Mutating an antibody Fv against a Pedobacter ATPase domain protein

The starting design was an antibody Fv, modelled with loops from both chains resting on a patch of strand and loop residues. Its target was a histidine kinase/HSP90-like ATPase domain-containing protein from Pedobacter, possibly just one domain of it. All structures and binding effects here were predicted, and nothing was measured.

Target sequence: MTTIKNIHPLSAVVLFDLLKREFPDYINTKLDAMLNIDFVHVYNEINVLFPDIIAGTALTISVSDQEITITDNGPDNDFKTALLEEHLTNFIQMKAG

Starting design: VH: EVQLVESGGGLVQPGGSLRLSCAASGFTLSYYAIHWVRQAPGKGLEWVGLIYTQLQYIIYDPKFQDRATISADNSKNTAYLQMNSLRAEDTAVYYCARIDTLSLEYWGQGTLVTVSS VL: DIQMTQSPSSLSASVGDRVTITCRASRDISFFLNWYQQKPGKAPKVLIYYASNLQEGVPSRFSGSGSGTDYTLTISSLQPEDFATYYCLQSNSYPFTFGQGTKVEIK

Numbering runs sequentially along each chain, with binder residues labelled heavy or light. The heavy chain covered target Met34 to Asn36 and Pro51 to Ile53. The light chain lay against target strand residues Val40 and Leu49 and the loop from Ala55 to Thr57. Each trial was compared with the best design up to that point, called the working design.

1. Light Ser91→Leu changed a CDR-L3 residue whose backbone hydrogen-bonded to that of target Gly56. The prediction put it far behind the working design. No reliable pose emerged, so the cause was uncertain, but a branched side chain may have crowded a loop that needed to approach the target closely.

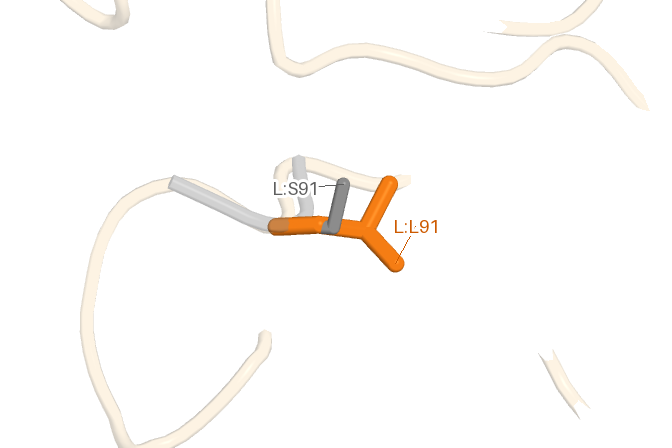
Light Ser91→Leu laid onto the earlier pose, with the old side chain gray and the new one orange; target residues, blue elsewhere, are too distant to be drawn. In every panel, a dashed line is a polar contact in that particular model; only those that persist from model to model count as bonds in the text.

2. Heavy Tyr52→Arg replaced a CDR-H2 ring lying against target Leu35, Asp52 and Ile53. Here was the deal with this variant: it was predicted to bind far worse. The complex could not be modelled with confidence. Arginine can pair with aspartate, but it probably made a poor substitute for a flat ring beside two hydrophobic residues.

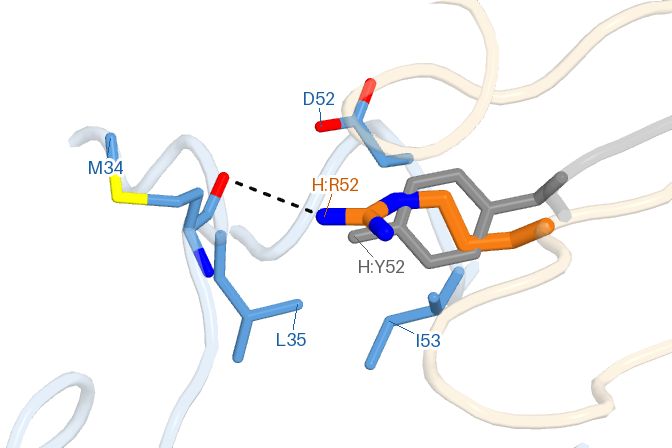
Heavy Tyr52→Arg with target Met34, Leu35, Asp52 and Ile53.

3. Heavy Ala33→His altered a CDR-H1 residue that touched target Asp52 and hydrogen-bonded to it through its own backbone. Once histidine was in, the binder was expected to hold the target far more loosely. Its placement was uncertain, and the ring may have been too large for a space that suited a methyl group.

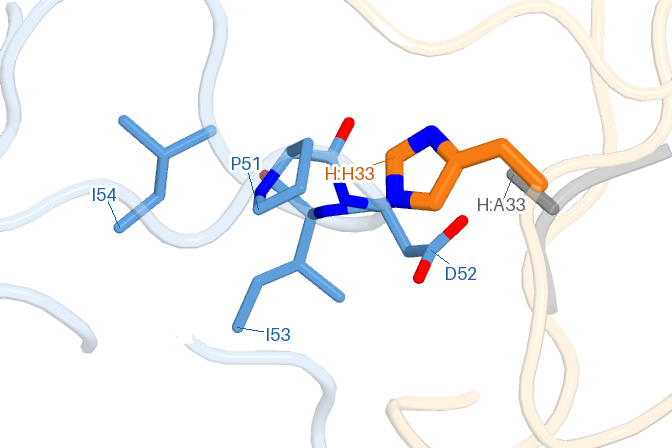
Heavy Ala33→His laid onto the earlier pose, beside target Pro51 to Ile54.

4. Heavy Ala33→Glu put an acid at the same contact with target Asp52. It came out far behind the working design in the prediction. There was no dependable pose to inspect, though extra bulk was a plausible cause, perhaps compounded by repulsion between the two carboxylates.

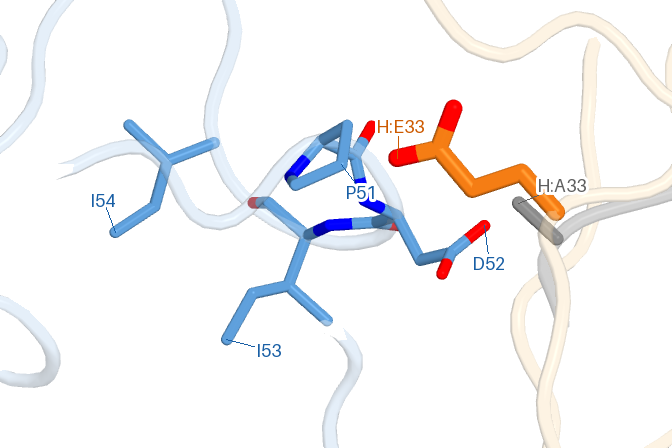
Heavy Ala33→Glu laid onto the earlier pose, beside target Pro51 to Ile54.

5. Light Tyr94→Asp swapped out the CDR-L3 ring resting on target Ala55. The verdict on this variant was much weaker predicted binding. No convincing complex resulted. A short, charged side chain would cover little of that nonpolar spot and would be costly to strip of water.

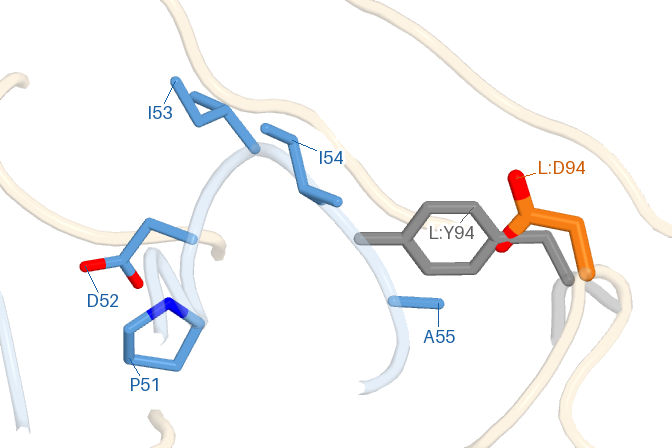
Light Tyr94→Asp laid onto the earlier pose, beside target Pro51 to Ala55.

6. Light Tyr50→Thr changed the CDR-L2 residue leaning on target Val40. With threonine in place, modelled binding was far looser. The pose was unreliable, but threonine probably lacked the reach to cover the valine.

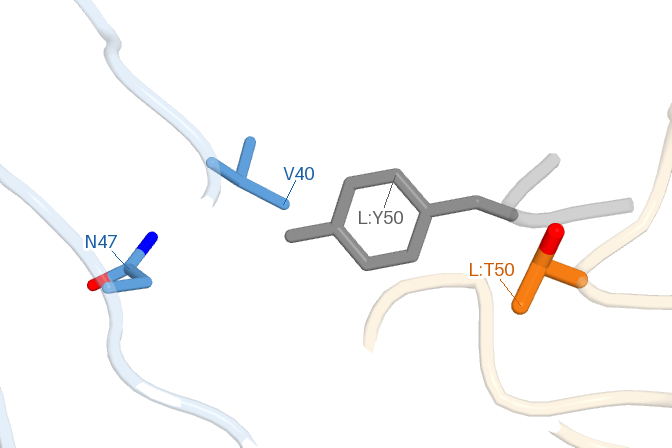
Light Tyr50→Thr with target Val40 and Asn47.

7. Heavy Tyr52→Ile offered an aliphatic side chain where the ring met target Leu35, Asp52 and Ile53. It was computed to fall far behind the working design. No trustworthy pose was found. Hydrophobicity alone was apparently insufficient, perhaps because a branched side chain could not reproduce the ring's broad face.

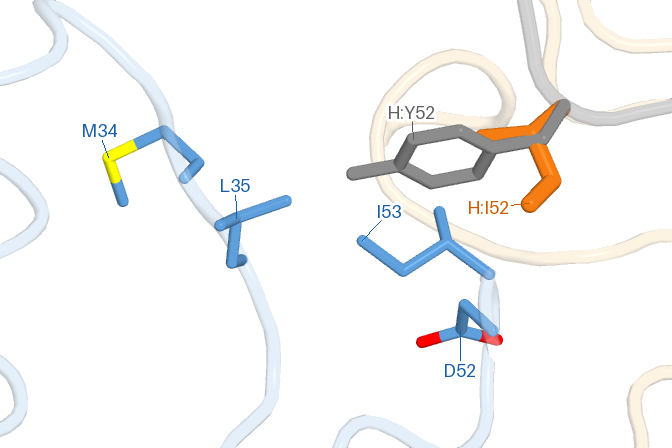
Heavy Tyr52→Ile laid onto the earlier pose, beside target Met34, Leu35, Asp52 and Ile53.

8. Heavy Thr101→His changed a CDR-H3 residue that only grazed target Asp38 and Pro51. Here the story was better predicted binding, and the mutation joined the working design. Histidine made no consistent contact with the target, so the contacts did not explain the gain. An effect on loop shape was one possibility.

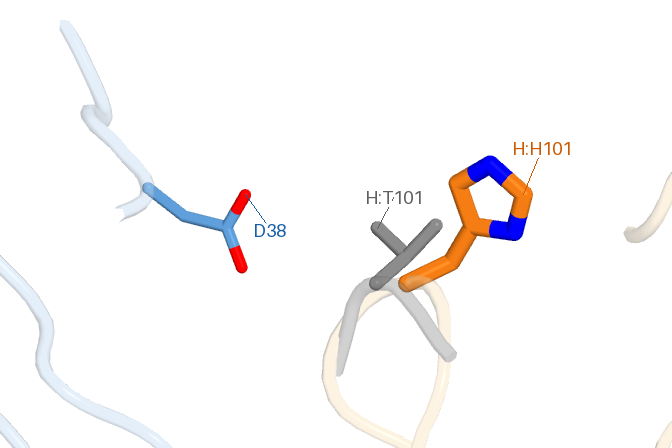
Heavy Thr101→His with target Asp38.

9. Light Asn92→Tyr altered a CDR-L3 residue that shared a backbone-to-backbone hydrogen bond with target Gly56. Once tyrosine was in, the binder was predicted to bind more loosely. The bond survived and the ring found no additional partner, which left the decline without a clear explanation.

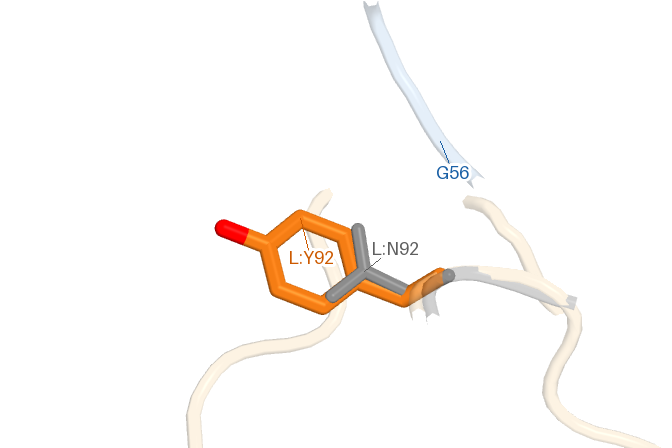
Light Asn92→Tyr with target Gly56.

10. Heavy Gln54→Phe replaced a CDR-H2 amide that lay against target Met34 and hydrogen-bonded to its backbone. The prediction placed it behind the working design. Phenylalanine touched target Asp32 and Ala33 instead. Its side chain could not make the hydrogen bond, and the new packing apparently did not repay that loss.

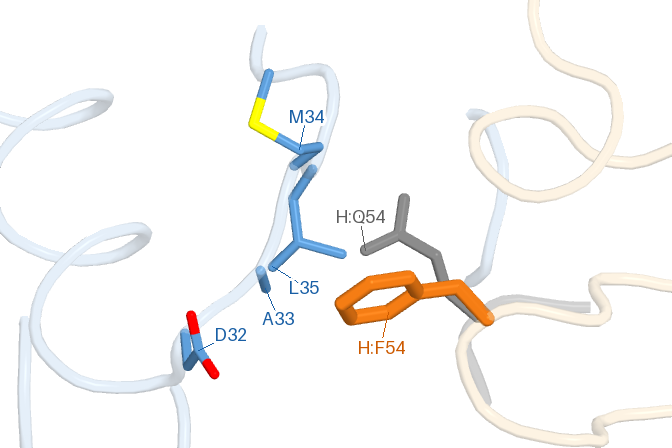
Heavy Gln54→Phe with target Asp32, Ala33, Met34 and Leu35.

11. Heavy Leu102→His changed a CDR-H3 residue nestled against target Asp38, Leu49 and Pro51. The upshot for this variant was worse predicted binding. Histidine kept target Asp38 and Leu49 but lost Pro51, and heavy Tyr57 stopped resting on target Lys80. A polar ring probably suited this largely hydrophobic patch less well than leucine.

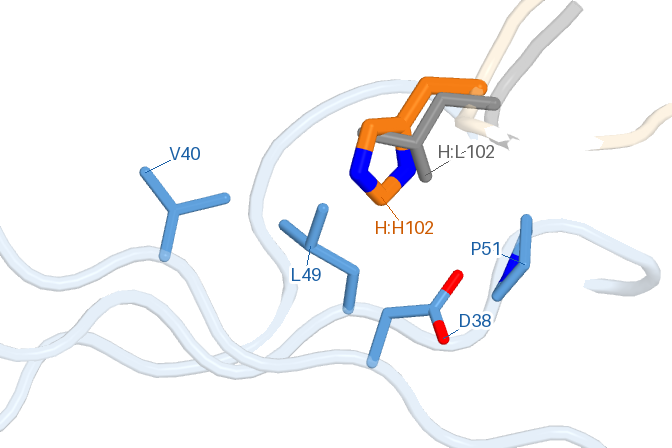
Heavy Leu102→His with target Asp38, Val40, Leu49 and Pro51.

12. Light Phe32→Met replaced the CDR-L1 ring covering target Leu49, Gly56 and Thr57. With methionine in place, the binder was expected to bind about as before, and phenylalanine stayed. Methionine kept target Leu49 and Gly56 but not Thr57. Light Tyr50 gained a hydrogen bond to target Asn47, while packing was lost between heavy Tyr57 and target Lys80 and between light Tyr94 and target Ile54. These shifts may have roughly cancelled.

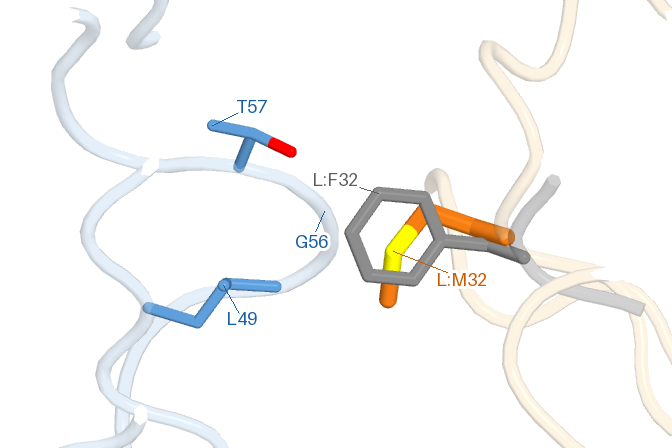
Light Phe32→Met with target Leu49, Gly56 and Thr57.

13. Heavy Tyr52→Phe took the hydroxyl off the ring facing target Leu35, Asp52 and Ile53. It came out ahead of the working design in the prediction and was carried forward. The ring kept the same partners, although heavy Tyr32 lost its contact with target Asp52. The contacts gave no clear reason for the gain, but a less polar ring may have been easier to bury.

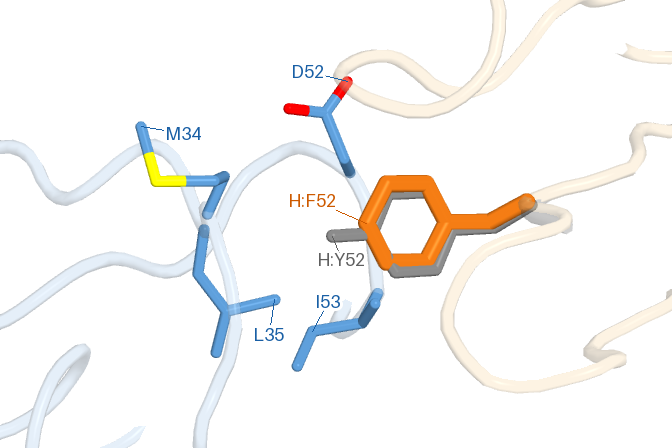
Heavy Tyr52→Phe with target Met34, Leu35, Asp52 and Ile53.

14. Heavy Leu55→Gly changed a CDR-H2 residue sitting on target Ile53. The deal with this one was weaker modelled binding. Glycine had no lasting contact with the target, so the likely cost was lost hydrophobic cover, possibly along with a floppier loop.

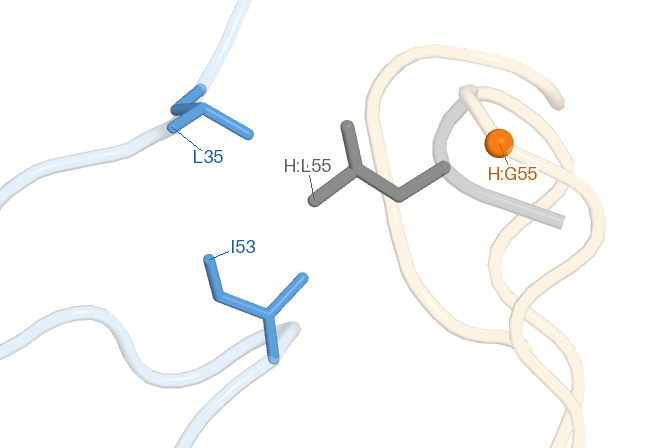
Heavy Leu55→Gly with target Leu35 and Ile53.

15. Light Tyr50→Asn put an amide where the ring met target Val40. Once it was in, predicted binding became far looser. Asparagine made no stable target contact, and heavy Leu55 also came off target Ile53. As with threonine, a short polar residue seemed unable to span the gap, and the loss on the other chain suggested that the ring helped seat the whole Fv.

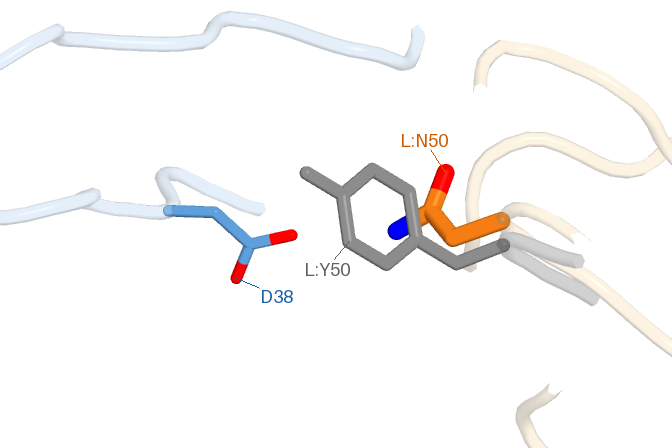
Light Tyr50→Asn with target Asp38, the old binder laid onto the new pose.

16. Heavy Ala33→Gln placed a neutral amide at the position that touched and hydrogen-bonded to target Asp52. It was predicted to land far behind the working design. No reliable pose emerged. Since histidine, glutamate and glutamine all fared badly, size looked a likelier common cause than charge.

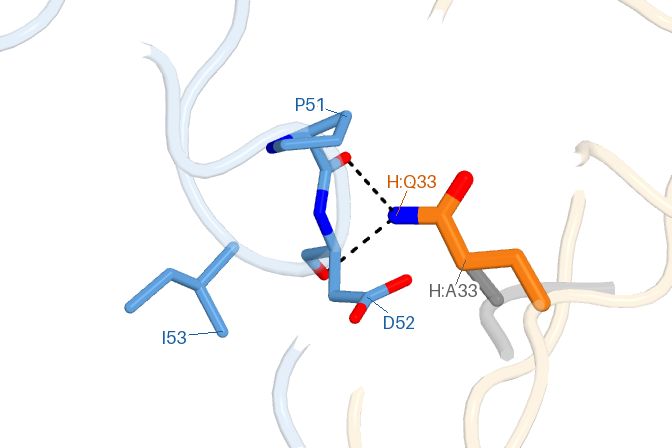
Heavy Ala33→Gln with target Pro51, Asp52 and Ile53.

17. Heavy Phe52→Ile exchanged the ring on target Leu35, Asp52 and Ile53 for a branched side chain. The verdict here was far worse computed binding. The variant could not be placed with confidence. Both residues are nonpolar, which again pointed to shape and reach as the requirement.

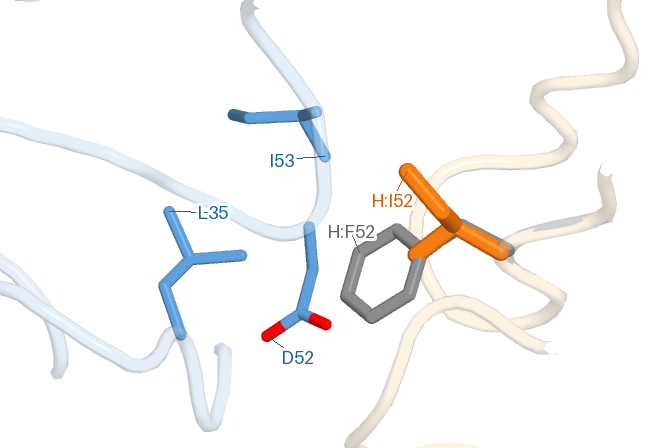
Heavy Phe52→Ile laid onto the earlier pose, beside target Leu35, Asp52 and Ile53.

18. Light Tyr94→Thr replaced a ring that by then rested on both target Ile54 and Ala55. With threonine there, the binder was expected to hold on more loosely. The new residue only brushed target Ala55, so it was probably too short, though it carried none of the charge that may have added to aspartate's penalty.

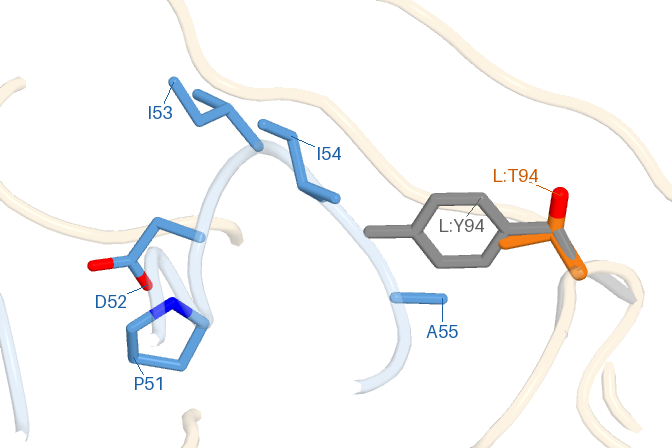
Light Tyr94→Thr with target Pro51 to Ala55.

The best design overall carried heavy Thr101→His and heavy Tyr52→Phe. It was predicted to bind far better than the starting design, and its interface was modelled with confidence.

Final design: VH: EVQLVESGGGLVQPGGSLRLSCAASGFTLSYYAIHWVRQAPGKGLEWVGLIFTQLQYIIYDPKFQDRATISADNSKNTAYLQMNSLRAEDTAVYYCARIDHLSLEYWGQGTLVTVSS VL: DIQMTQSPSSLSASVGDRVTITCRASRDISFFLNWYQQKPGKAPKVLIYYASNLQEGVPSRFSGSGSGTDYTLTISSLQPEDFATYYCLQSNSYPFTFGQGTKVEIK

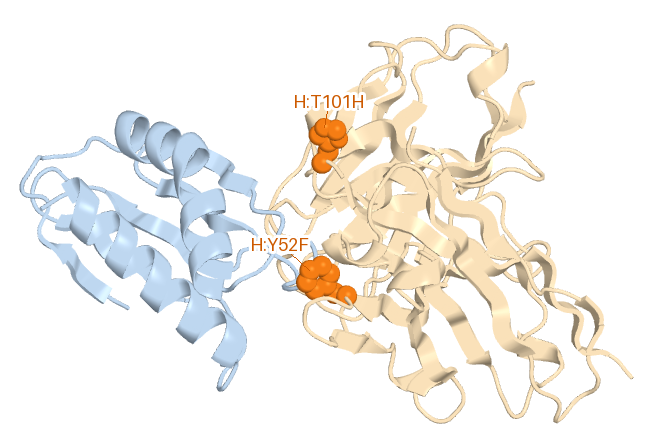
The final complex, with the target pale blue, the binder pale orange, and the heavy His101 and Phe52 side chains as orange spheres.

The predictions favored a binder that fitted closely around the target loop from Pro51 to Gly56. That meant an aromatic ring at heavy 52, preferably phenylalanine, and a small residue like alanine at heavy 33 against target Asp52. They also favored leucine at heavy 55 and 102 for hydrophobic cover, glutamine at heavy 54 to bond with the target backbone, and tyrosines at light 50 and 94 to reach target Val40 and Ile54/Ala55. Heavy Tyr31, Tyr32, Tyr57 and Ile99 also lined the final interface, with Tyr57 hydrogen-bonding to target Ile53 and Lys80, but none was varied.

Histidine was preferred to threonine at heavy 101 for unclear reasons, and light 32 accepted either phenylalanine or methionine. The predictions argued against adding bulk at heavy 33 or at light 91 and 92, where the binder's backbone bonded to the target, and against trading the rings at heavy 52, light 50 and light 94 for short or charged side chains.